# Mutating an antibody against a DUF1871 family protein

The surface this antibody covers is mostly helical, with a hydrophobic patch alongside a run of acidic side chains. It belongs to a DUF1871 family protein from Bacteroides intestinalis, and the binder is an Fv, made of a heavy-chain and a light-chain variable domain.

Target sequence: MNDVKKTFDTINKIVADWDPLGVGETIAEDEYAGYIPEIIQVMKNDQSLFEYLSQILANELGSGFDSTDMKHVEGLKSICDKIIRAYMEI

Starting design: VH: QVQLQQSGAELVKPGASVKLSCKASGYTFLWYAMNWVRQRPEQGLEWIGWIQPVNGRTQYNEKFKGKATLTTDTSSSTAYMQLSRLTSEDSAVYFCARQQGKRWLNYWGQGTLVTVSA VL: DIVMTQSPATLSVTPGDRVSLSCRASQSIKNYVHWYQQKSHESPRLLIKYASQLVSGIPSRFSGSGSGSDFTLSINSVEPEDVGVYYCQNSETLPSTFGAGTKLELK

Structure prediction before any mutation:
């Protein structure tokens, strides 16, 4: 219970603070919740979080993410690093 | 295997309340919002609301505020919906459905028929 | 609330036909449209997510297209088991809203 809830809440806070769709703080806490289980699973399986989030940003969230734009890529790498570090500290 | 098992049909009188259940298995219950959807005879699907088991947060369709109350019991992996002050317009099949991603519903319970009759 | 308008209300087909079901949103919802099939006396089943992404386990004869406010579900060769009602869902905004459905039936 505690570890399951703590893991979800920790990752969801980072994703909501990032808010790639710009929906605002109040809405963001719930907006990305449906993605958190797969984010955790990707990390547990030693799969690329960057590749997973790139696909989500480009194809599902409609964020305008462009994988050929180095600013978009570096921004996403920074978020991935933050998520991975937080996950490891749990 | 993900399963959502809903409680059985209800026959109730106007003015009564009923509490429907949706027992989940085969996945981490806390991590997925549970949605409730109404289907009245000859009508389509109406979203009632969702509840996040991890924190108890809810969102309701304004149409159902005051009518529906969503809760969960995390120790039994069960979601509940209480419907209050029933009228004949509340006669319907009520589904629970598990949410993923940007609010698509990938697993549905079998539905619970509620019949409100004088 | 965003109104999802589906057409036609009923579509009578012969097995093997290619069919298209329309769903129009009252304002742009980007690609946040999902399609469900409901057979008689069954729960809805998710077919397509995000306008065009086929869900794992769904037959490849189903496809989706569209963005913004106009969306289409296509079945490239209808089979008898495809009889049922098809719903589109807006998930861009709350409340999430569904169309009234298109009933697919055999001639």
């Amino acid at each position: 219970m505690n570890d399951v809830k703590k893991t979800f809440d920790t990752i969801n806070k980072i994703v909501a603070d990032w808010d790639p769709l710009g929906v605002g703080e109040t809405i963001a806490e719930d907006e990305y919740a449906g993605y958190i289980p797969e984010i955790i699973q990707v990390m547990k399986n030693d799969q690329s979080l960057f590749e997973y989030l790139s696909q989500i940003l480009a194809n599902e969230l409609g964020s305008g993410f462009d994988s050929t734009d180095m600013k978009h890529v570096e921004g996403l790498k920074s978020i991935c690093d933050k998520i991975i570090r937080a996950y490891m500290e749990i | 295997q993900v399963q959502l098992q809903q409680s059985g049909a209800e026959l109730v009188k106007p003015g009564a309340s009923v509490k429907l259940s949706c027992k989940a298995s085969g996945y981490t219950f806390l991590w997925y919002a549970m949605n409730w959807v109404r289907q009245r005879p000859e009508q389509g699907l109406e979203w009632i609301g969702w509840i996040q088991p991890v924190n108890g947060r809810t969102q309701y369709n304004e149409k159902f505020k005051g009518k529906a109350t969503l809760t969960t019991d995390t120790s039994s992996s069960t979601a509940y919906m209480q419907l209050s002050r029933l009228t004949s317009e509340d006669s319907a099949v009520y589904f629970c459905a598990r949410q993923q991603g940007k609010r698509w519903l990938n697993y549905w319970g079998q539905g619970t028929l509620v019949t409100v009759s004088a | 609330d965003i109104v999802m308008t589906q057409s036609p209300a009923t579509l009578s087909v012969t097995p093997g036909d290619r069919v298209s079901l329309s769903c129009r949103a009252s304002q742009s919802i980007k690609n946040y449209v999902h399609w469900y099939q409901q057979k008689s006396h069954e729960s809805p089943r998710l077919l397509i997510k995000y306008a065009s992404q086929l869900v794992s386990g769904i037959p490849s004869r189903f496809s989706g297209s569209g963005s913004g406010s106009d969306f289409t579900l296509s079945i490239n060769s209808v089979e008898p088991e495809d009889v049922g009602v098809y719903y589109c869902q807006n998930s861009e905004t709350l409340p999430s809203t569904f169309g009234a459905g298109t009933k697919l039936e055999l001639k």

Residues are numbered sequentially along each chain, not by an antibody scheme. All structures and outcomes here are computed predictions, with nothing measured in a lab. Each variant is compared with the parent sequence, meaning the best design so far.

## 1. Heavy-chain L30S and light-chain Y32S

If the binder carries both mutations, does its predicted binding get stronger?

Result: Yes, it gets stronger, and this variant becomes the parent sequence. In CDR-H1, Leu30 rests against target Val4, which serine only grazes, while heavy-chain Thr28 now settles against Val4. In CDR-L1, Ser32 gives up the tyrosine's packing on target Leu61 and its hydrogen bond to that backbone.

Heavy-chain Lys102 also loses its packing and salt bridge with target Glu31, and light-chain Gln53 its hydrogen bond to the target Asn59 backbone. These changes, mostly losses, do not explain the gain.

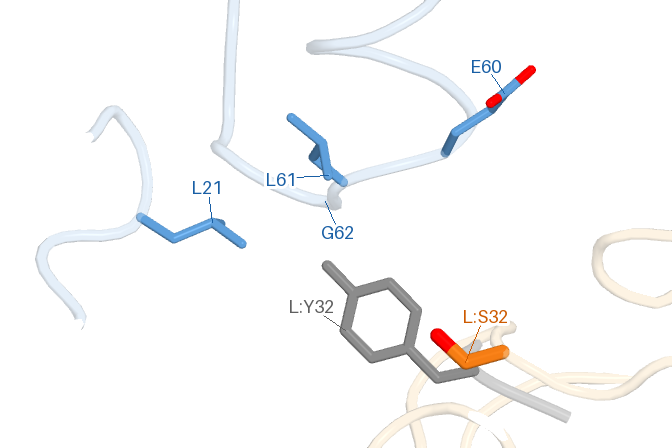
Light-chain Y32S near target Leu21, Glu60, Leu61 and Gly62, with the old side chain gray, the new one orange and target residues blue. In every panel, a dashed line is a polar contact in that particular model; some don't hold up in repeat predictions, and the text doesn't count them.

## 2. Heavy-chain V54Y and G101L

Does this pair give the target a stronger predicted partner?

Result: No, a far weaker one, and the model cannot place it reliably. In the parent sequence, Val54 in CDR-H2 lies against target Lys5 and Phe8, and Gly101 in CDR-H3 forms a backbone-to-backbone hydrogen bond with target Gly34. Both replacements add bulk, so either could crowd the interface.

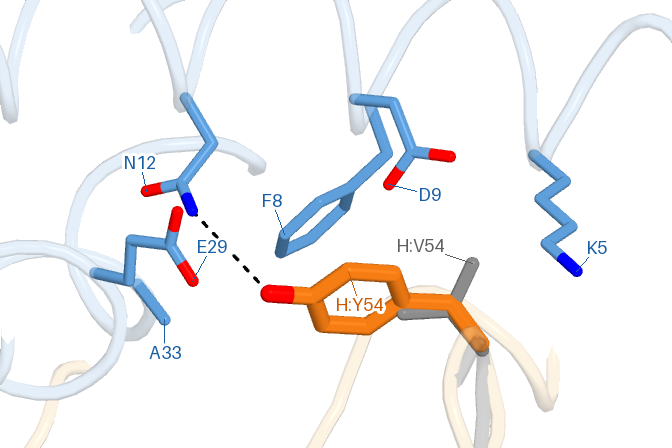
Heavy-chain V54Y among target residues including Lys5, Phe8 and Asp9.

## 3. Heavy-chain G101F

Is modelled binding with G101F tighter, looser or the same?

Result: Much looser, with no dependable pose. Changing this glycine alone is enough to do the damage. Its hydrogen bond to target Gly34 brings the backbones close together, probably leaving no room for a large side chain.

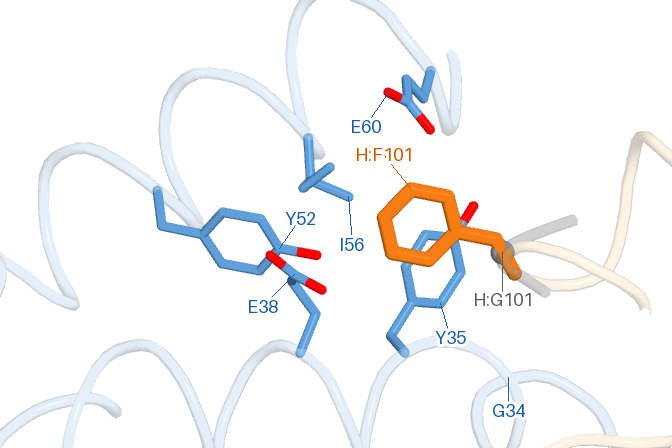
Heavy-chain G101F among target residues including Gly34, Tyr35 and Glu38.

## 4. Heavy-chain Q52N and K102P

Would ordering this variant be expected to give a better binder?

Result: No, a far worse one, whose placement is uncertain. Gln52 in CDR-H2 only brushes target Phe8 and Ala33, and Lys102 in CDR-H3 skims target Glu31, Tyr35, Glu60 and Leu61. Proline may distort the loop beside heavy-chain Gly101, but the shortening of Gln52 could matter too.

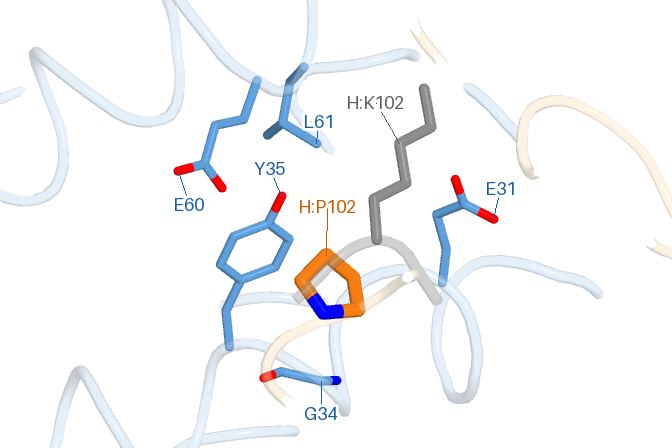
Heavy-chain K102P, laid onto the earlier design's pose, near target Glu31, Gly34 and Tyr35.

## 5. Heavy-chain W50Q and R57T

Is this CDR-H2 pair a predicted upgrade?

Result: No, a steep downgrade, without a trustworthy pose. In the parent sequence, Trp50 presses against target Asp30, while Arg57 lies along target Glu29 and forms salt bridges with Glu29 and Asp30. Removing a broad ring and a positive charge plausibly leaves this acidic patch poorly matched, though their shares cannot be separated.

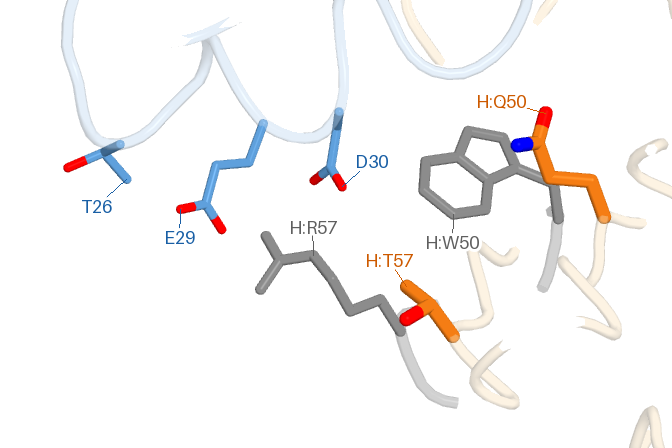
Heavy-chain W50Q and R57T with target Thr26, Glu29 and Asp30.

## 6. Heavy-chain W31Y

In which direction does W31Y push predicted binding?

Result: Nowhere much, so the parent sequence stays. Trp31 in CDR-H1 nestles among target Val4, Phe8, Pro37 and Ile40 and hydrogen-bonds to the Val4 backbone. Tyrosine keeps the packing but loses the bond, which suggests that covering this hydrophobic patch with a ring matters more.

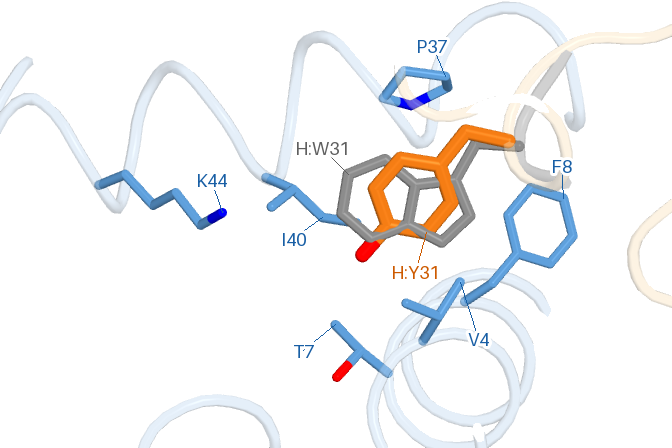
Heavy-chain W31Y among target residues including Val4, Phe8, Pro37 and Ile40.

## 7. Heavy-chain T28S and R57P

With these mutations, does modelled binding get stronger?

Result: No, it weakens sharply, and no reliable pose emerges. Serine lacks the methyl group of Thr28, which meets target Val4 from CDR-H1. Proline removes the charge that Arg57 pairs with target Glu29 and Asp30, and may bend CDR-H2. That seems the likelier cause, but neither mutation is isolated.

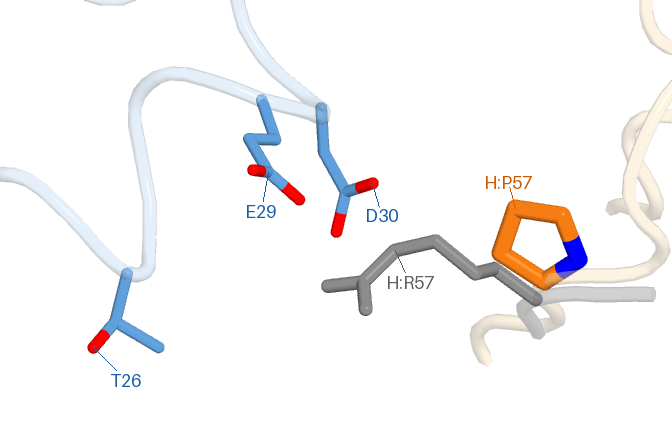
Heavy-chain R57P with target Thr26, Glu29 and Asp30.

## 8. Heavy-chain Q52L and light-chain K30N

Is this variant predicted to be a stronger partner than the parent sequence?

Result: No, a weaker one. Heavy-chain Leu52 sits against target Phe8, which glutamine only brushes, but heavy-chain Thr28 loses its packing with target Val4. In CDR-L1, Asn30 drops the lysine's faint contact with target Leu61 and Gly62. A new hydrophobic contact does not guarantee a net gain.

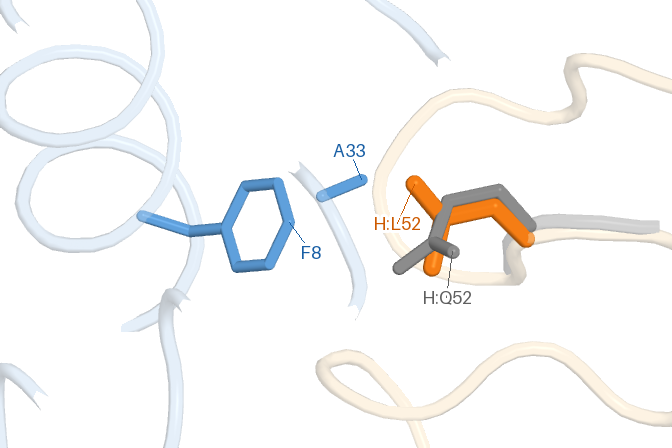
Heavy-chain Q52L with target Phe8 and Ala33.

## 9. Heavy-chain T28H and Y32F

What is the computed verdict on this CDR-H1 pair: tighter, looser or the same?

Result: Far looser, with the pose in doubt. Thr28 contacts target Val4 in the parent sequence, and Tyr32 leans on target Pro37. Histidine may fit poorly, or the tyrosine hydroxyl may matter, but the contacts do not settle it.

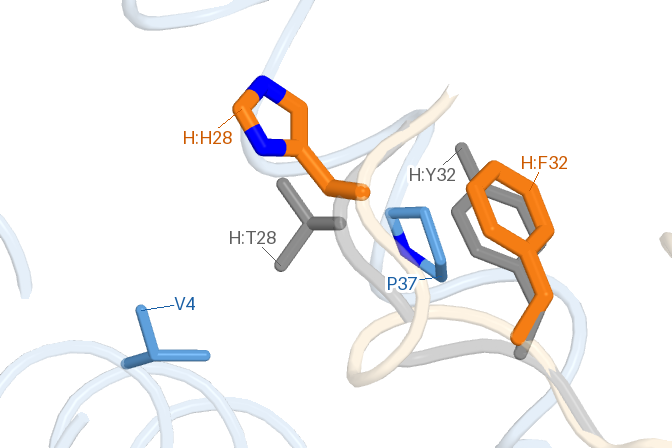
Heavy-chain T28H and Y32F with target Val4 and Pro37.

## 10. Heavy-chain Q52K

Would choosing Q52K give a better predicted binder?

Result: No, a much worse one that the model cannot seat with confidence. The glutamine's light contact with target Phe8 and Ala33 hides a sensitive position. Although the target has acidic residues nearby, lysine may bring its charge into a spot too confined or nonpolar for it.

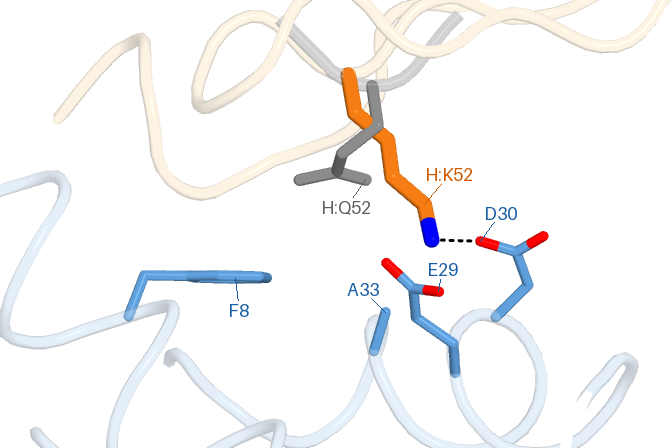
Heavy-chain Q52K with target Phe8, Glu29, Asp30 and Ala33.

## 11. Heavy-chain V54S

Is V54S an upgrade in the model?

Result: No, a large downgrade, with no settled pose. Serine is smaller and more polar than valine, so it probably cannot replace the nonpolar contact with target Lys5 and Phe8.

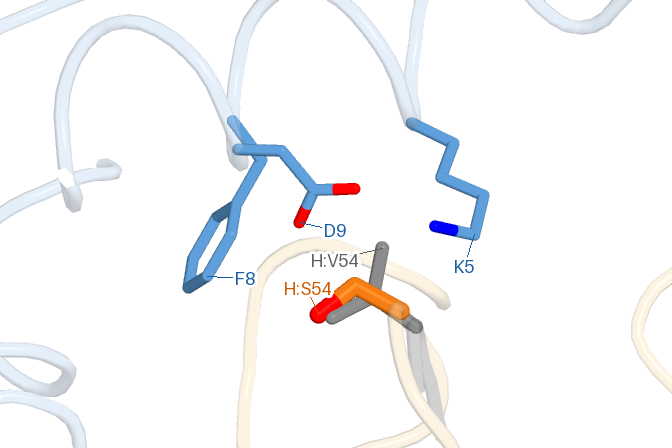
Heavy-chain V54S with target Lys5, Phe8 and Asp9.

## 12. Heavy-chain S30A

Which way does S30A move predicted binding?

Result: Upward, and Ala30 joins the parent sequence. Serine and alanine both merely graze target Val4, so the contacts offer no explanation. Shedding a hydroxyl at the rim of a hydrophobic patch is one possible benefit.

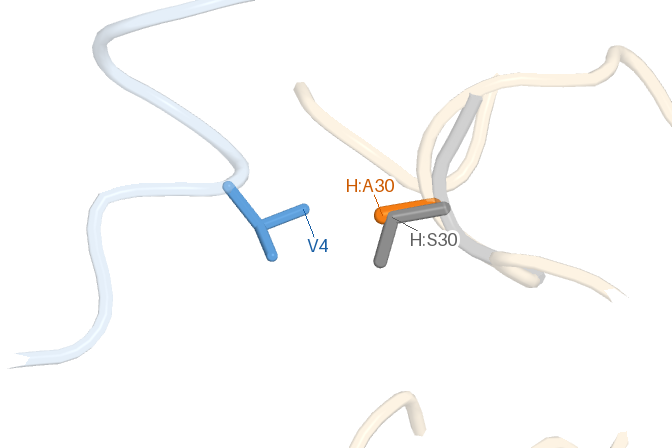
Heavy-chain S30A with target Val4.

## 13. Heavy-chain Y32K and R57P

If the binder carries this pair, is binding expected to strengthen?

Result: No, it is expected to weaken greatly, and the pose is unreliable. Lysine replaces the ring that Tyr32 sets against target Pro37, and proline again removes the partner of target Glu29 and Asp30. Every variant lacking heavy-chain Arg57 fares badly, though each carries a second mutation.

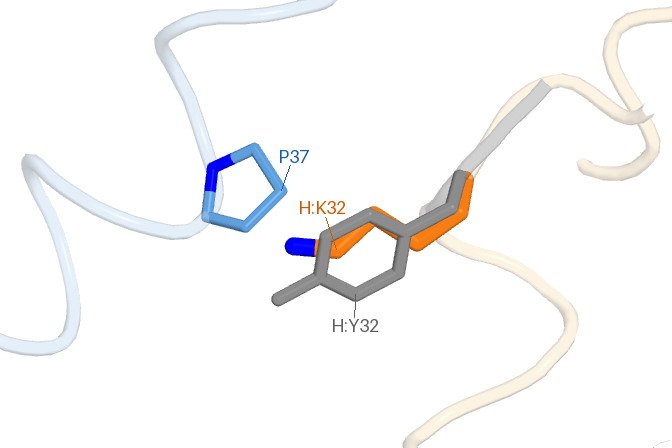
Heavy-chain Y32K, laid onto the earlier design's pose, with target Pro37.

## 14. Heavy-chain T28I and light-chain K30N

Do these mutations give the target a stronger modelled partner?

Result: No, a roughly equivalent one, and they are not kept. In this parent sequence heavy-chain Thr28 only skims target Val4, as does isoleucine. Neither lysine nor asparagine at light-chain position 30 holds a lasting contact. This hints that heavy-chain Q52L is the costlier mutation in variant 8.

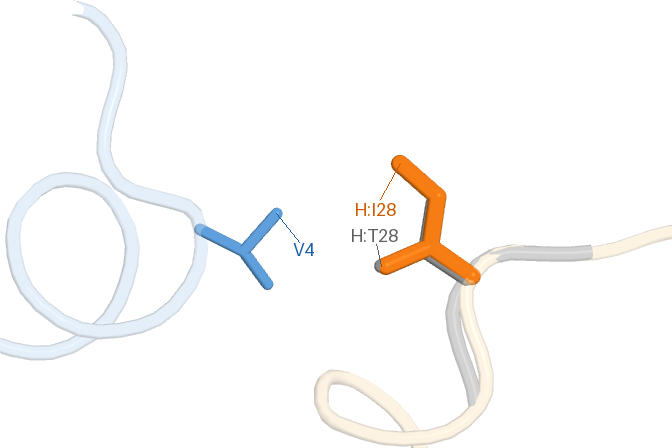
Heavy-chain T28I with target Val4.

## 15. Light-chain Y50V and Q53R

Is predicted binding tighter, looser or the same with this CDR-L2 pair?

Result: Tighter, and both mutations carry forward. Tyr50 hydrogen-bonds to target Tyr35 and Glu60 and lies against Glu60, whereas valine just reaches Glu60. Gln53 lightly touches target Asn59 and Glu60, and arginine brushes only Asn59. The thinner contacts do not account for the improvement, and neither mutation can be credited alone.

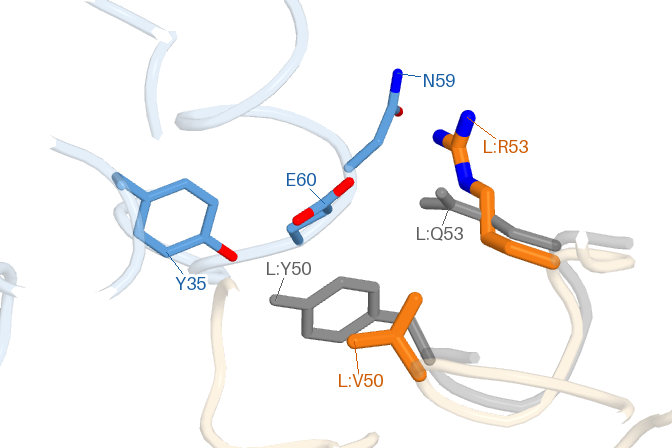
Light-chain Y50V and Q53R with target Tyr35, Asn59 and Glu60.

## 16. Heavy-chain V54S and R103Y

Would ordering this pair give a better binder, by prediction?

Result: No, a far worse one. Ser54 keeps the backbone hydrogen bond that valine makes to target Lys5 but loses the packing against Lys5 and Phe8. In CDR-H3, Tyr103 trades the arginine's salt bridge with target Glu31 for a hydrogen bond to the target Asp30 backbone. V54S is already damaging alone in variant 11, so the cost of R103Y is unclear.

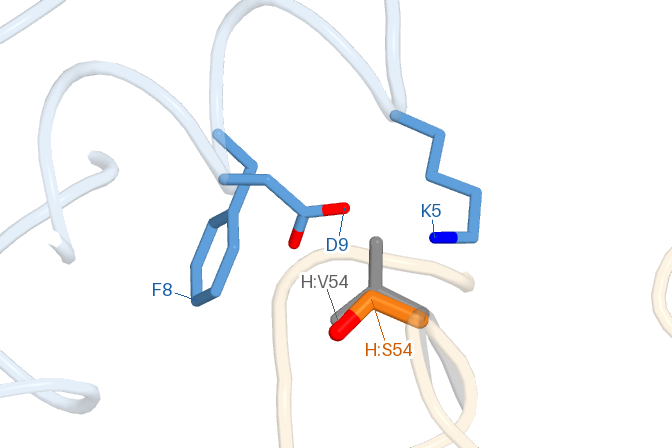
Heavy-chain V54S beside target Lys5, Phe8 and Asp9.

## 17. Light-chain N31L and R53Q

In which direction do these mutations push computed binding?

Result: Upward, and both are kept. In CDR-L1, Asn31 only grazes target Asn59 and Glu60, while leucine fits against Asn59. The restored Gln53 rests on target Glu60, replacing the arginine's slight contact with Asn59. Heavy-chain Lys102 also regains its salt bridge with target Glu31. Closer packing and this charge pair plausibly help, though the mutations are not tested separately.

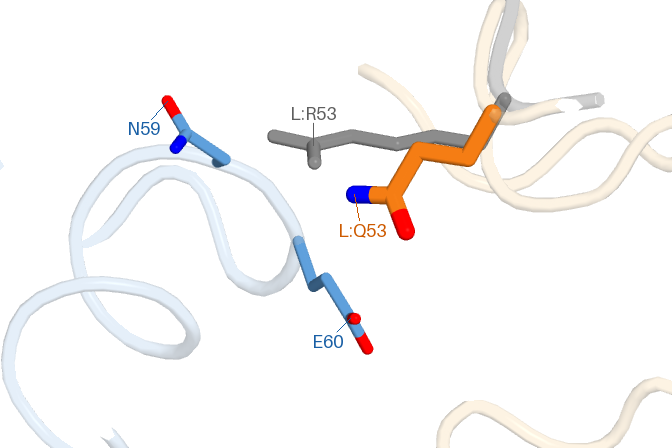
Light-chain R53Q with target Asn59 and Glu60.

## The resulting design

Variant 17 is the best overall, with a confidently modelled interface and far better predicted binding than the start. Its net mutations are heavy-chain L30A and light-chain N31L, Y32S and Y50V.

Final design: VH: QVQLQQSGAELVKPGASVKLSCKASGYTFAWYAMNWVRQRPEQGLEWIGWIQPVNGRTQYNEKFKGKATLTTDTSSSTAYMQLSRLTSEDSAVYFCARQQGKRWLNYWGQGTLVTVSA VL: DIVMTQSPATLSVTPGDRVSLSCRASQSIKLSVHWYQQKSHESPRLLIKVASQLVSGIPSRFSGSGSGSDFTLSINSVEPEDVGVYYCQNSETLPSTFGAGTKLELK

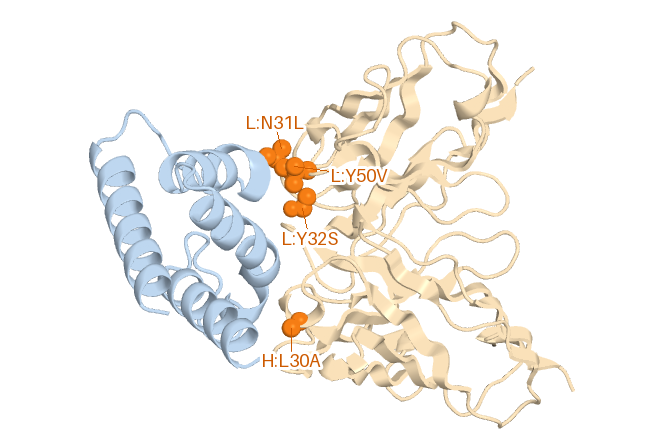
The whole final complex, with the target pale blue, the binder pale orange and side chains that differ from the start as orange spheres.

## What this target wants from a binder

Over the target's hydrophobic patch of Val4, Phe8, Pro37 and Ile40, the predictions favor an aromatic ring at heavy-chain position 31, either tryptophan or tyrosine. Heavy-chain Tyr32 and the compact, nonpolar Val54 complete the cover, with alanine preferred over serine at position 30.

Opposite the acidic stretch, the favored designs keep positive charge. Heavy-chain Arg57 pairs with target Glu29 and Asp30, and heavy-chain Lys102 and Arg103 with target Glu31, while heavy-chain Trp50 covers target Asp30. Heavy-chain position 101 is best left as glycine for its backbone bond to target Gly34, and position 52 as glutamine.

Near target Asn59 and Glu60, the predictions favor modest packing from light-chain Leu31, Val50 and Gln53. The starting light-chain tyrosines at 32 and 50 appear dispensable, on the evidence of paired mutations.

In the heavy chain, the predictions argue against bulk at 101, lysine at 52 and serine at 54. Less directly, they also discourage replacing Arg57 or Tyr32, or placing proline at 102.